How does an antibody grip a surface where greasy side chains lie among histidines and acids? Covering nonpolar atoms is favorable, but polar groups stripped of water need new partners. That is the problem posed by our target, a cytochrome b5 heme-binding domain-containing protein from Hypocreales.

Target sequence: MKLTLEDVASMSTQTSGYIVIDNKVYEITDYMLKHPGGDDILAEVLGTDATQAFHEVGHSEEALEHLKPMLVNVTPD

Starting antibody Fv: VH: QVQLVQSGAEVKETGESLNISCKVSGNSFTDYHISWVRQMPGNGLEWMGRINPKNSKTNYRPSFQGHVTISADKSTSTAYLQWRSLKASDTAMYYCARDGGDTARSFLGGFIFGIWGQGTMVTVSS VL: EIVMTQSPLTLPVTPGAPASISCRSSQSLQNIFLNNLLDWYLQKPGQSPQLLIYLASKRESGVPDRFSGSGSGTDFTLKISRVEAEDVGVYYCMQSLELPDFGQGTRLEIK

This is the structural model for those sequences.
Amino acid sequence: MKLTLEDVASMSTQTSGYIVIDNKVYEITDYMLKHPGGDDILAEVLGTDATQAFHEVGHSEEALEHLKPMLVNVTPD
Amino acid sequence: QVQLVQSGAEVKETGESLNISCKVSGNSFTDYHISWVRQMPGNGLEWMGRINPKNSKTNYRPSFQGHVTISADKSTSTAYLQWRSLKASDTAMYYCARDGGDTARSFLGGFIFGIWGQGTMVTVSS
Amino acid sequence: EIVMTQSPLTLPVTPGAPASISCRSSQSLQNIFLNNLLDWYLQKPGQSPQLLIYLASKRESGVPDRFSGSGSGTDFTLKISRVEAEDVGVYYCMQSLELPDFGQGTRLEIK
């Protein structure tokens, strides 16, 4: 089932995190727990669509493969 | 074309208050975060904190939390670093720097200080 | 806090010779997107810092191609293929995986 951006935002907490890139919903909770010093910055991005920032920063195909196990849903488009 | 212009050098005494400024020209003030960086005499660089001018949200290095206040005035495109009570150890050069964009860009790509102010020297005597 | 350790702290170099500066972090700077959140800055005498390299290896616009960055995880290197007199100053690495920390600086000197 597809999730709306509102659904993704409501699912995200400081201890349970999601981010949207190219209409794919990624769960990043494990990463968050391993990187506690980033919580302040991360809290502002959780539950949001980071597609534009992702493309502007630039990422390898390897980065997309790394994200695949974290994929939990998709958004409508 | 983007410039960060800081206020002039300050000579103060312990216990006095101080407000130094960083005026941004050449782009939208609210599209980027502004960080403050300290350089004590003869020492390296130390990030102090930053502000998002769009919503006034701040992040501070814990050692500066409660010691300084970072603020922004959208109407003048100016960020501020403020002390209520200066200490001799506040003697330093202070830089403002524009970081690399919104919070999502910072999370994906880091802070990236591409544009810096000229610095404000603050001298605090006891 | 991530401890950033640079070496050497002072680097005398003959003009035209290569230079290499090391930066080591106390934990991996690689984020979930496999980006290494490591910048290099140069502070020339009497000047504000200036960005040289971001994302470990990307050269900022206007920076000469004799500067290059490399490394991943916890170990990073800035290289200058042929040092020029204008390269004198203090080089800082900076992590921004979390709230930023700078290295202690490497002073490049012409000998």

Nothing here has been assayed: every structure and every effect on binding is a model's prediction. H: and L: mark the antibody's heavy and light chains, each numbered sequentially, and unprefixed residues are the target's. Each trial is made from, and compared with, the template, our best design so far.

Problem: What does adding a hydroxyl in CDR-H3, with H:Phe107Tyr, do?

Solution: Predicted binding is reduced. Phenylalanine lies against Ile19, Tyr31, Leu42 and Val45. Tyrosine keeps only Val45 of these, reaching Ala50 and Ala53 and hydrogen-bonding to Thr48 as the antibody shifts. The new bond apparently cannot repay the lost contacts.

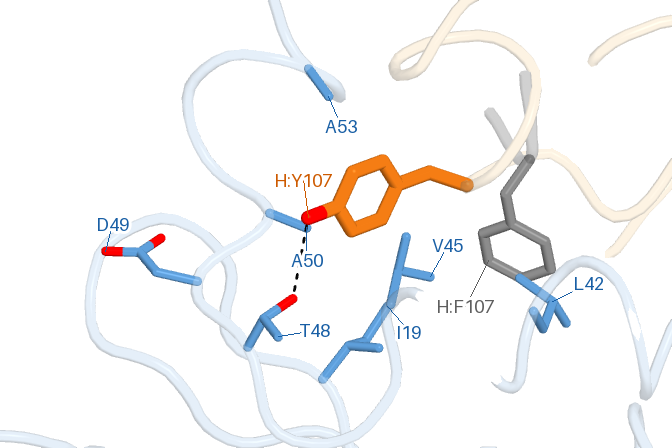
H:Phe107Tyr, old side chain gray and new orange, with target residues including Ile19, Val45 and Thr48 in blue. Dashes in these pictures mark polar contacts in a single prediction; the text goes by what most predictions agree on, which may be fewer bonds.

Problem: What follows from H:Lys57His in CDR-H2 together with H:Arg105Leu in CDR-H3?

Solution: The pair is predicted to bind worse. Their respective salt bridges to Glu44 and Glu56 vanish; histidine rests on Asp40, and leucine only grazes Ala53 and Val57. Lost charge pairing is a likely cause, though neither swap is tested alone.

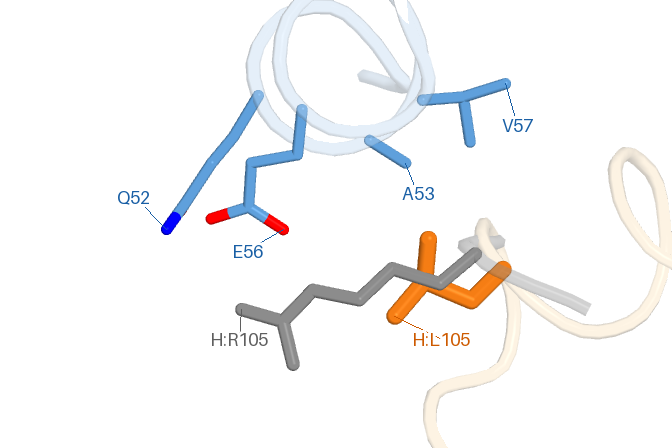
H:Arg105Leu beside Ala53, Glu56 and Val57.

Problem: How does a charge fare in place of a hydrocarbon, with H:Leu108Asp in CDR-H3?

Solution: Predicted affinity rises, and this becomes the template. Leucine covers Ala53, Phe54 and Val57, whereas aspartate hydrogen-bonds to His59. The antibody resettles, with H:Phe107 leaving Tyr31 and gaining Ala50 and Ala53. Both the polar pairing and the new seating may contribute.

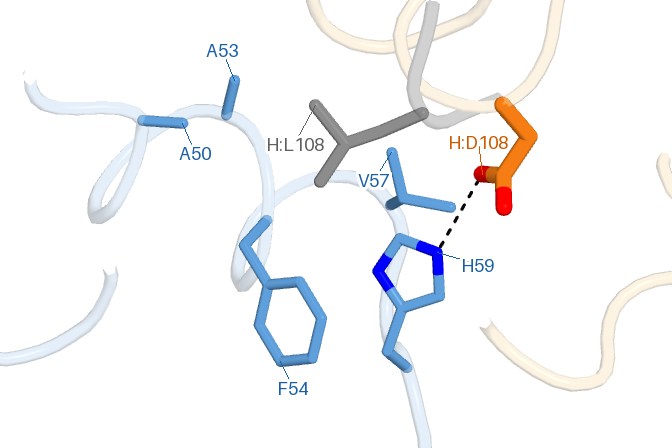
H:Leu108Asp with Ala53, Phe54, Val57 and His59.

Problem: What if we enlarge two CDR-H3 residues, with H:Ala104Leu and H:Phe111Trp?

Solution: Predicted binding is essentially unchanged, so the template stays. Leucine presses on Glu56 and Val57, which alanine hardly reaches, and tryptophan keeps the contact with Ile41. The swaps could each be neutral or could cancel.

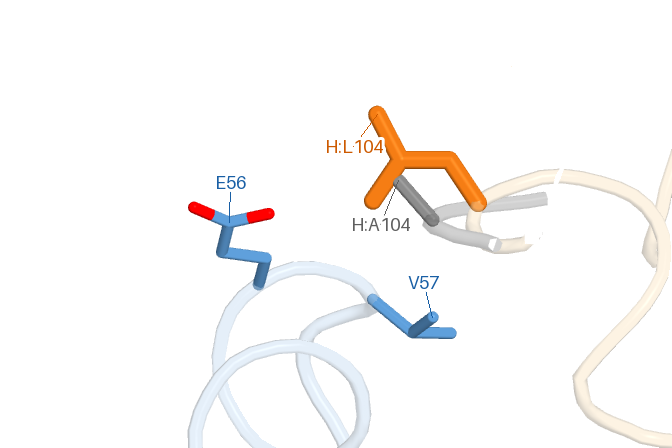
H:Ala104Leu beside Glu56 and Val57.

Problem: In CDR-L1, what comes of exchanging an amide for a hydrocarbon, with L:Asn31Leu?

Solution: A large predicted loss follows. Asparagine sits against the target's Tyr31, but the variant cannot be placed reliably, so no new contacts explain the result. The position may need a polar group.

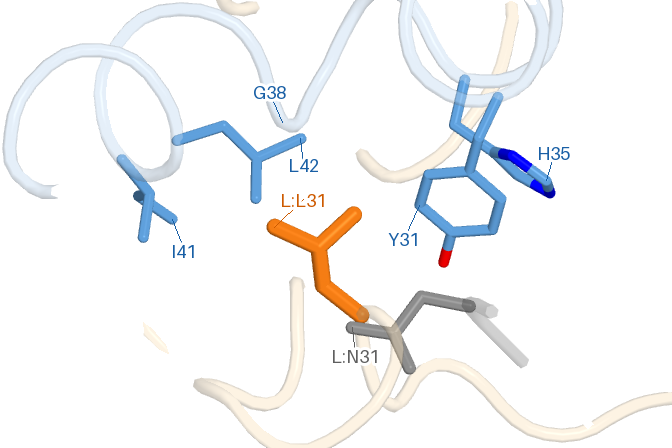
L:Asn31Leu with the target's Tyr31, His35 and Ile41.

Problem: How do two flexible methionines fare, H:Asn59Met in CDR-H2 and L:Phe33Met in CDR-L1?

Solution: Predicted affinity falls sharply. H:Met59, like asparagine, only skims the loop around Gly37. L:Met33 keeps the ring's partners, Phe54, His59 and Leu67, and adds Ala63, but H:Phe107 loses Val45 and Ala50. The missing ring may matter, although we cannot separate the swaps.

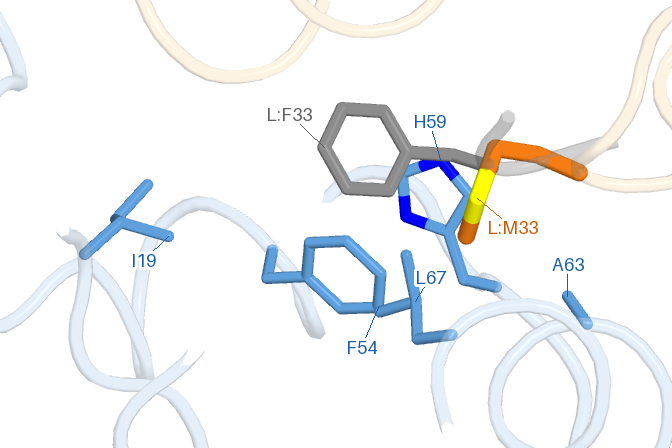
L:Phe33Met among Phe54, His59, Ala63 and Leu67.

Problem: What does another aspartate in CDR-H3, H:Phe107Asp, bring?

Solution: It is predicted to be strongly deleterious. The template's ring touches Val45, Ala50, Ala53, Phe54, Val57 and His59, while the variant finds no dependable binding arrangement. Burying a carboxylate in this largely nonpolar pocket is probably costly.

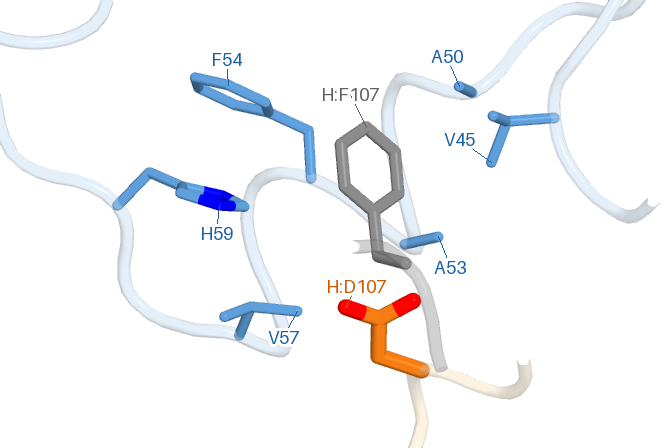
H:Phe107Asp laid onto the earlier design's pose, with Val45, Phe54 and Val57.

Problem: And a smaller nonpolar residue there, H:Phe107Val?

Solution: This variant is predicted to bind worse. Of the ring's partners, valine retains just Ala53 and Phe54, suggesting that the pocket needs filling as well as hydrophobicity.

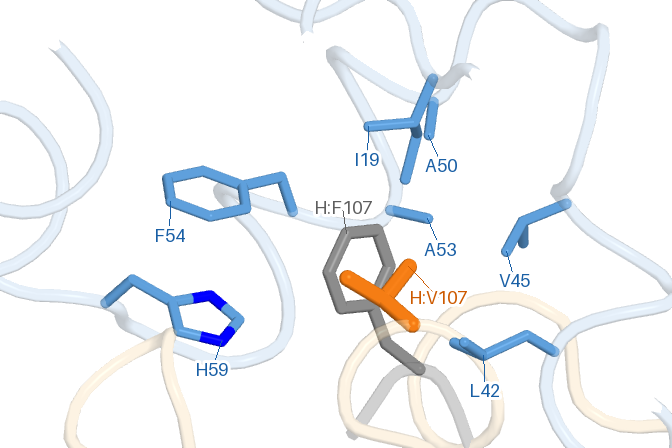
H:Phe107Val with Val45, Ala53 and Phe54.

Problem: Turning to CDR-L3, what does L:Leu97Tyr do?

Solution: Predicted binding is reduced. Both residues lean on His35, but the backbone hydrogen bond to it disappears. Perhaps the bulkier ring displaces the main chain.

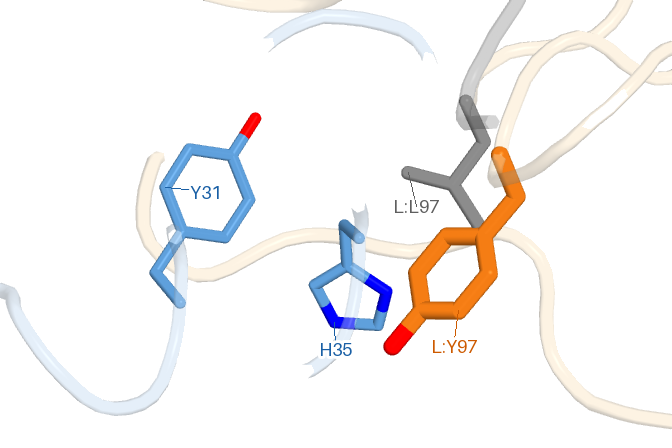
L:Leu97Tyr beside Tyr31 and His35.

Problem: What happens when L:Ile32Thr in CDR-L1 joins L:Glu98Phe in CDR-L3?

Solution: The predicted loss is large. Threonine keeps Tyr31, Met70 and a backbone hydrogen bond to His66, but gives up Ile28 and Leu67. Glutamate touches Pro36, whereas phenylalanine finds no lasting partner. Either swap could be responsible.

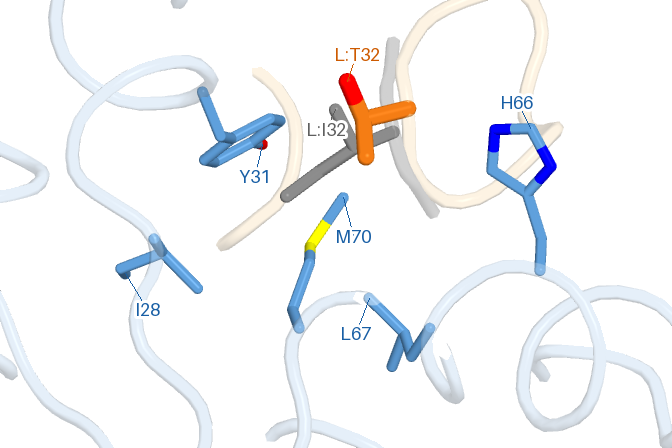
L:Ile32Thr among Ile28, Tyr31, His66, Leu67 and Met70.

Problem: What should we expect from H:His33Lys in CDR-H1 with H:Phe111Ile?

Solution: Predicted affinity falls. Lysine meets Asp40, which histidine only brushes, but isoleucine loses the ring's hold on Ile41. That loss may outweigh the new contact, though the pair leaves this unsettled.

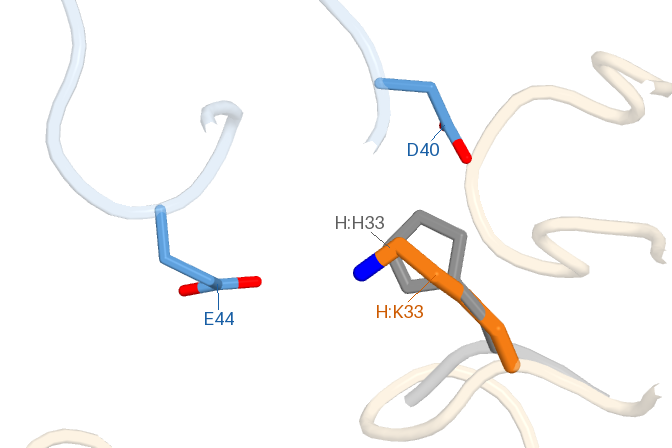
H:His33Lys near Asp40 and Glu44.

Problem: Back in CDR-L1, how does L:Phe33Leu fare?

Solution: It is predicted to bind far worse. The ring sits among Phe54, His59 and Leu67, and with leucine no trustworthy complex emerges. Since both side chains are nonpolar, the ring's size or flat shape probably matters.

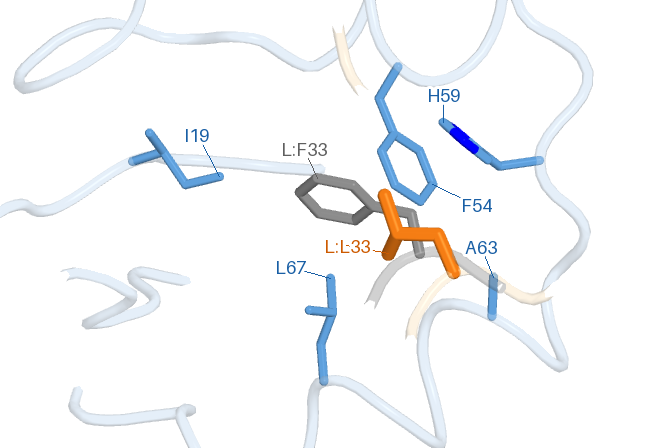
L:Phe33Leu with Phe54, His59 and Leu67.

Problem: What does a branched side chain in CDR-H3, H:Ala104Ile, do?

Solution: Predicted binding is improved, and the swap enters the template. Where alanine scarcely reaches Glu56 and Val57, isoleucine lies against both and against Ala53, which the earlier leucine misses. Covering more of this helix plausibly explains the gain.

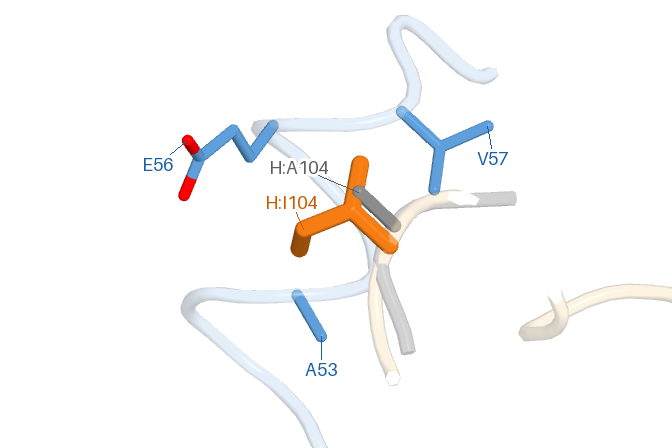
H:Ala104Ile beside Ala53, Glu56 and Val57.

Problem: What comes of combining H:Asn59Val with H:Phe111Leu?

Solution: The pair is predicted to be beneficial, and both swaps join the template. Asparagine only grazes Asp40, whereas valine rests on Pro36; leucine preserves the contact with Ile41. Nearby, H:His33 and H:Asn52 settle against Asp40, and H:Arg50 against Ile41. The heavy chain seems to fit more closely, but neither swap can claim the credit alone.

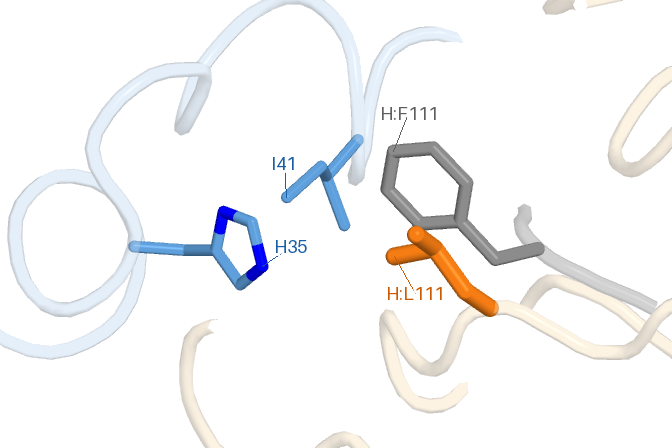
H:Phe111Leu with His35 and Ile41.

Problem: What about one polar residue for another in CDR-H2, H:Asn55His?

Solution: We get a predicted loss. Asparagine hydrogen-bonds to Asp40, while histidine merely brushes it. The ring presumably cannot put its donor where the amide does.

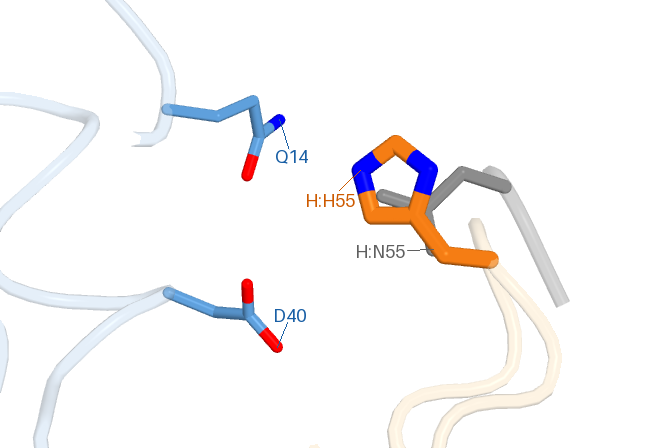
H:Asn55His near Gln14 and Asp40.

Problem: What happens in this template with H:Ile104Ala?

Solution: Predicted affinity falls. Isoleucine's contacts with Ala53, Glu56 and Val57 dwindle to a faint touch on Val57, supporting the idea that covering this helix helps.

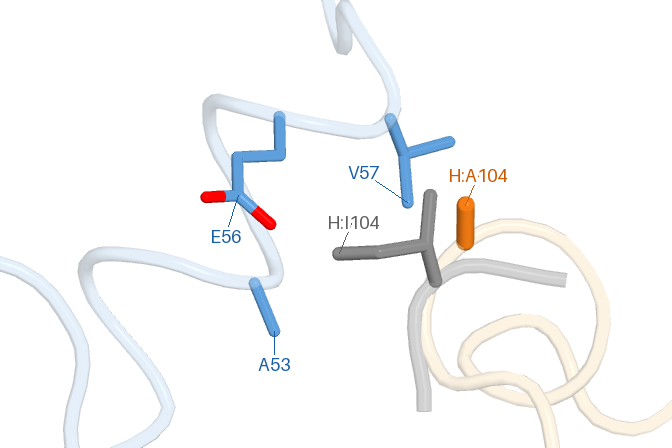
H:Ile104Ala beside Ala53, Glu56 and Val57.

Problem: How does H:Leu111Trp fare in CDR-H3?

Solution: Predicted binding is greatly reduced. Tryptophan lies on Gly37 instead of Ile41. Although H:Arg50 gains a salt bridge to Asp40, H:Asn52 and H:Asn55 lose contacts with it, and H:Val59 leaves Pro36. Tryptophan is tolerated in the earlier pair with H:Ala104Leu, so its bulk may conflict specifically with this template's closer fit.

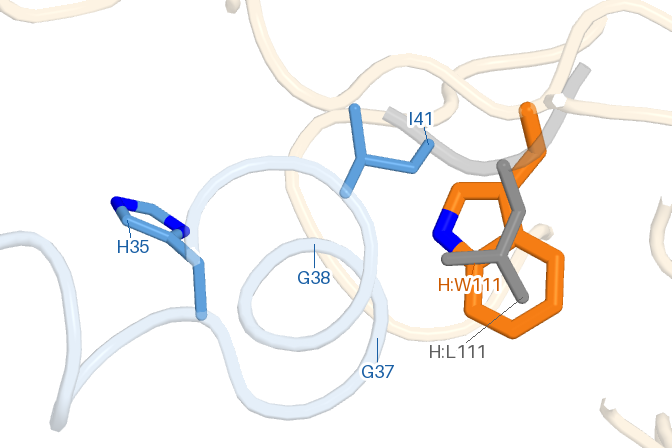
H:Leu111Trp with His35, Gly37 and Ile41.

The best design carries H:Asn59Val, H:Ala104Ile, H:Leu108Asp and H:Phe111Leu. It is predicted to bind far better than the start, with a confidently modelled interface.

Final antibody Fv: VH: QVQLVQSGAEVKETGESLNISCKVSGNSFTDYHISWVRQMPGNGLEWMGRINPKNSKTVYRPSFQGHVTISADKSTSTAYLQWRSLKASDTAMYYCARDGGDTIRSFDGGLIFGIWGQGTMVTVSS VL: EIVMTQSPLTLPVTPGAPASISCRSSQSLQNIFLNNLLDWYLQKPGQSPQLLIYLASKRESGVPDRFSGSGSGTDFTLKISRVEAEDVGVYYCMQSLELPDFGQGTRLEIK

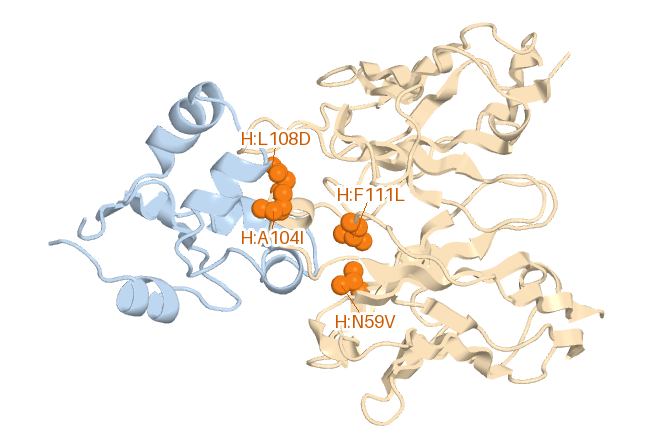
The final complex, target pale blue and antibody pale orange, with side chains that differ from the start as orange spheres.

What, then, does this target want? The predictions favor phenylalanine at H:107 and L:33, filling the pocket around Phe54, with aspartate at H:108 pairing with His59. Around that core they favor branched hydrocarbons: H:Ile104 on Ala53 through Val57 and, on evidence from paired swaps, L:Ile32 against Ile28 and Leu67, H:Val59 on Pro36 and H:Leu111 on Ile41. They also favor keeping the amides of L:Asn31 and H:Asn55, which hydrogen-bond to Tyr31 and Asp40. They argue against shrinking either core ring, adding a hydroxyl or negative charge at H:107, and putting tyrosine at L:97 or, in the final arrangement, tryptophan at H:111.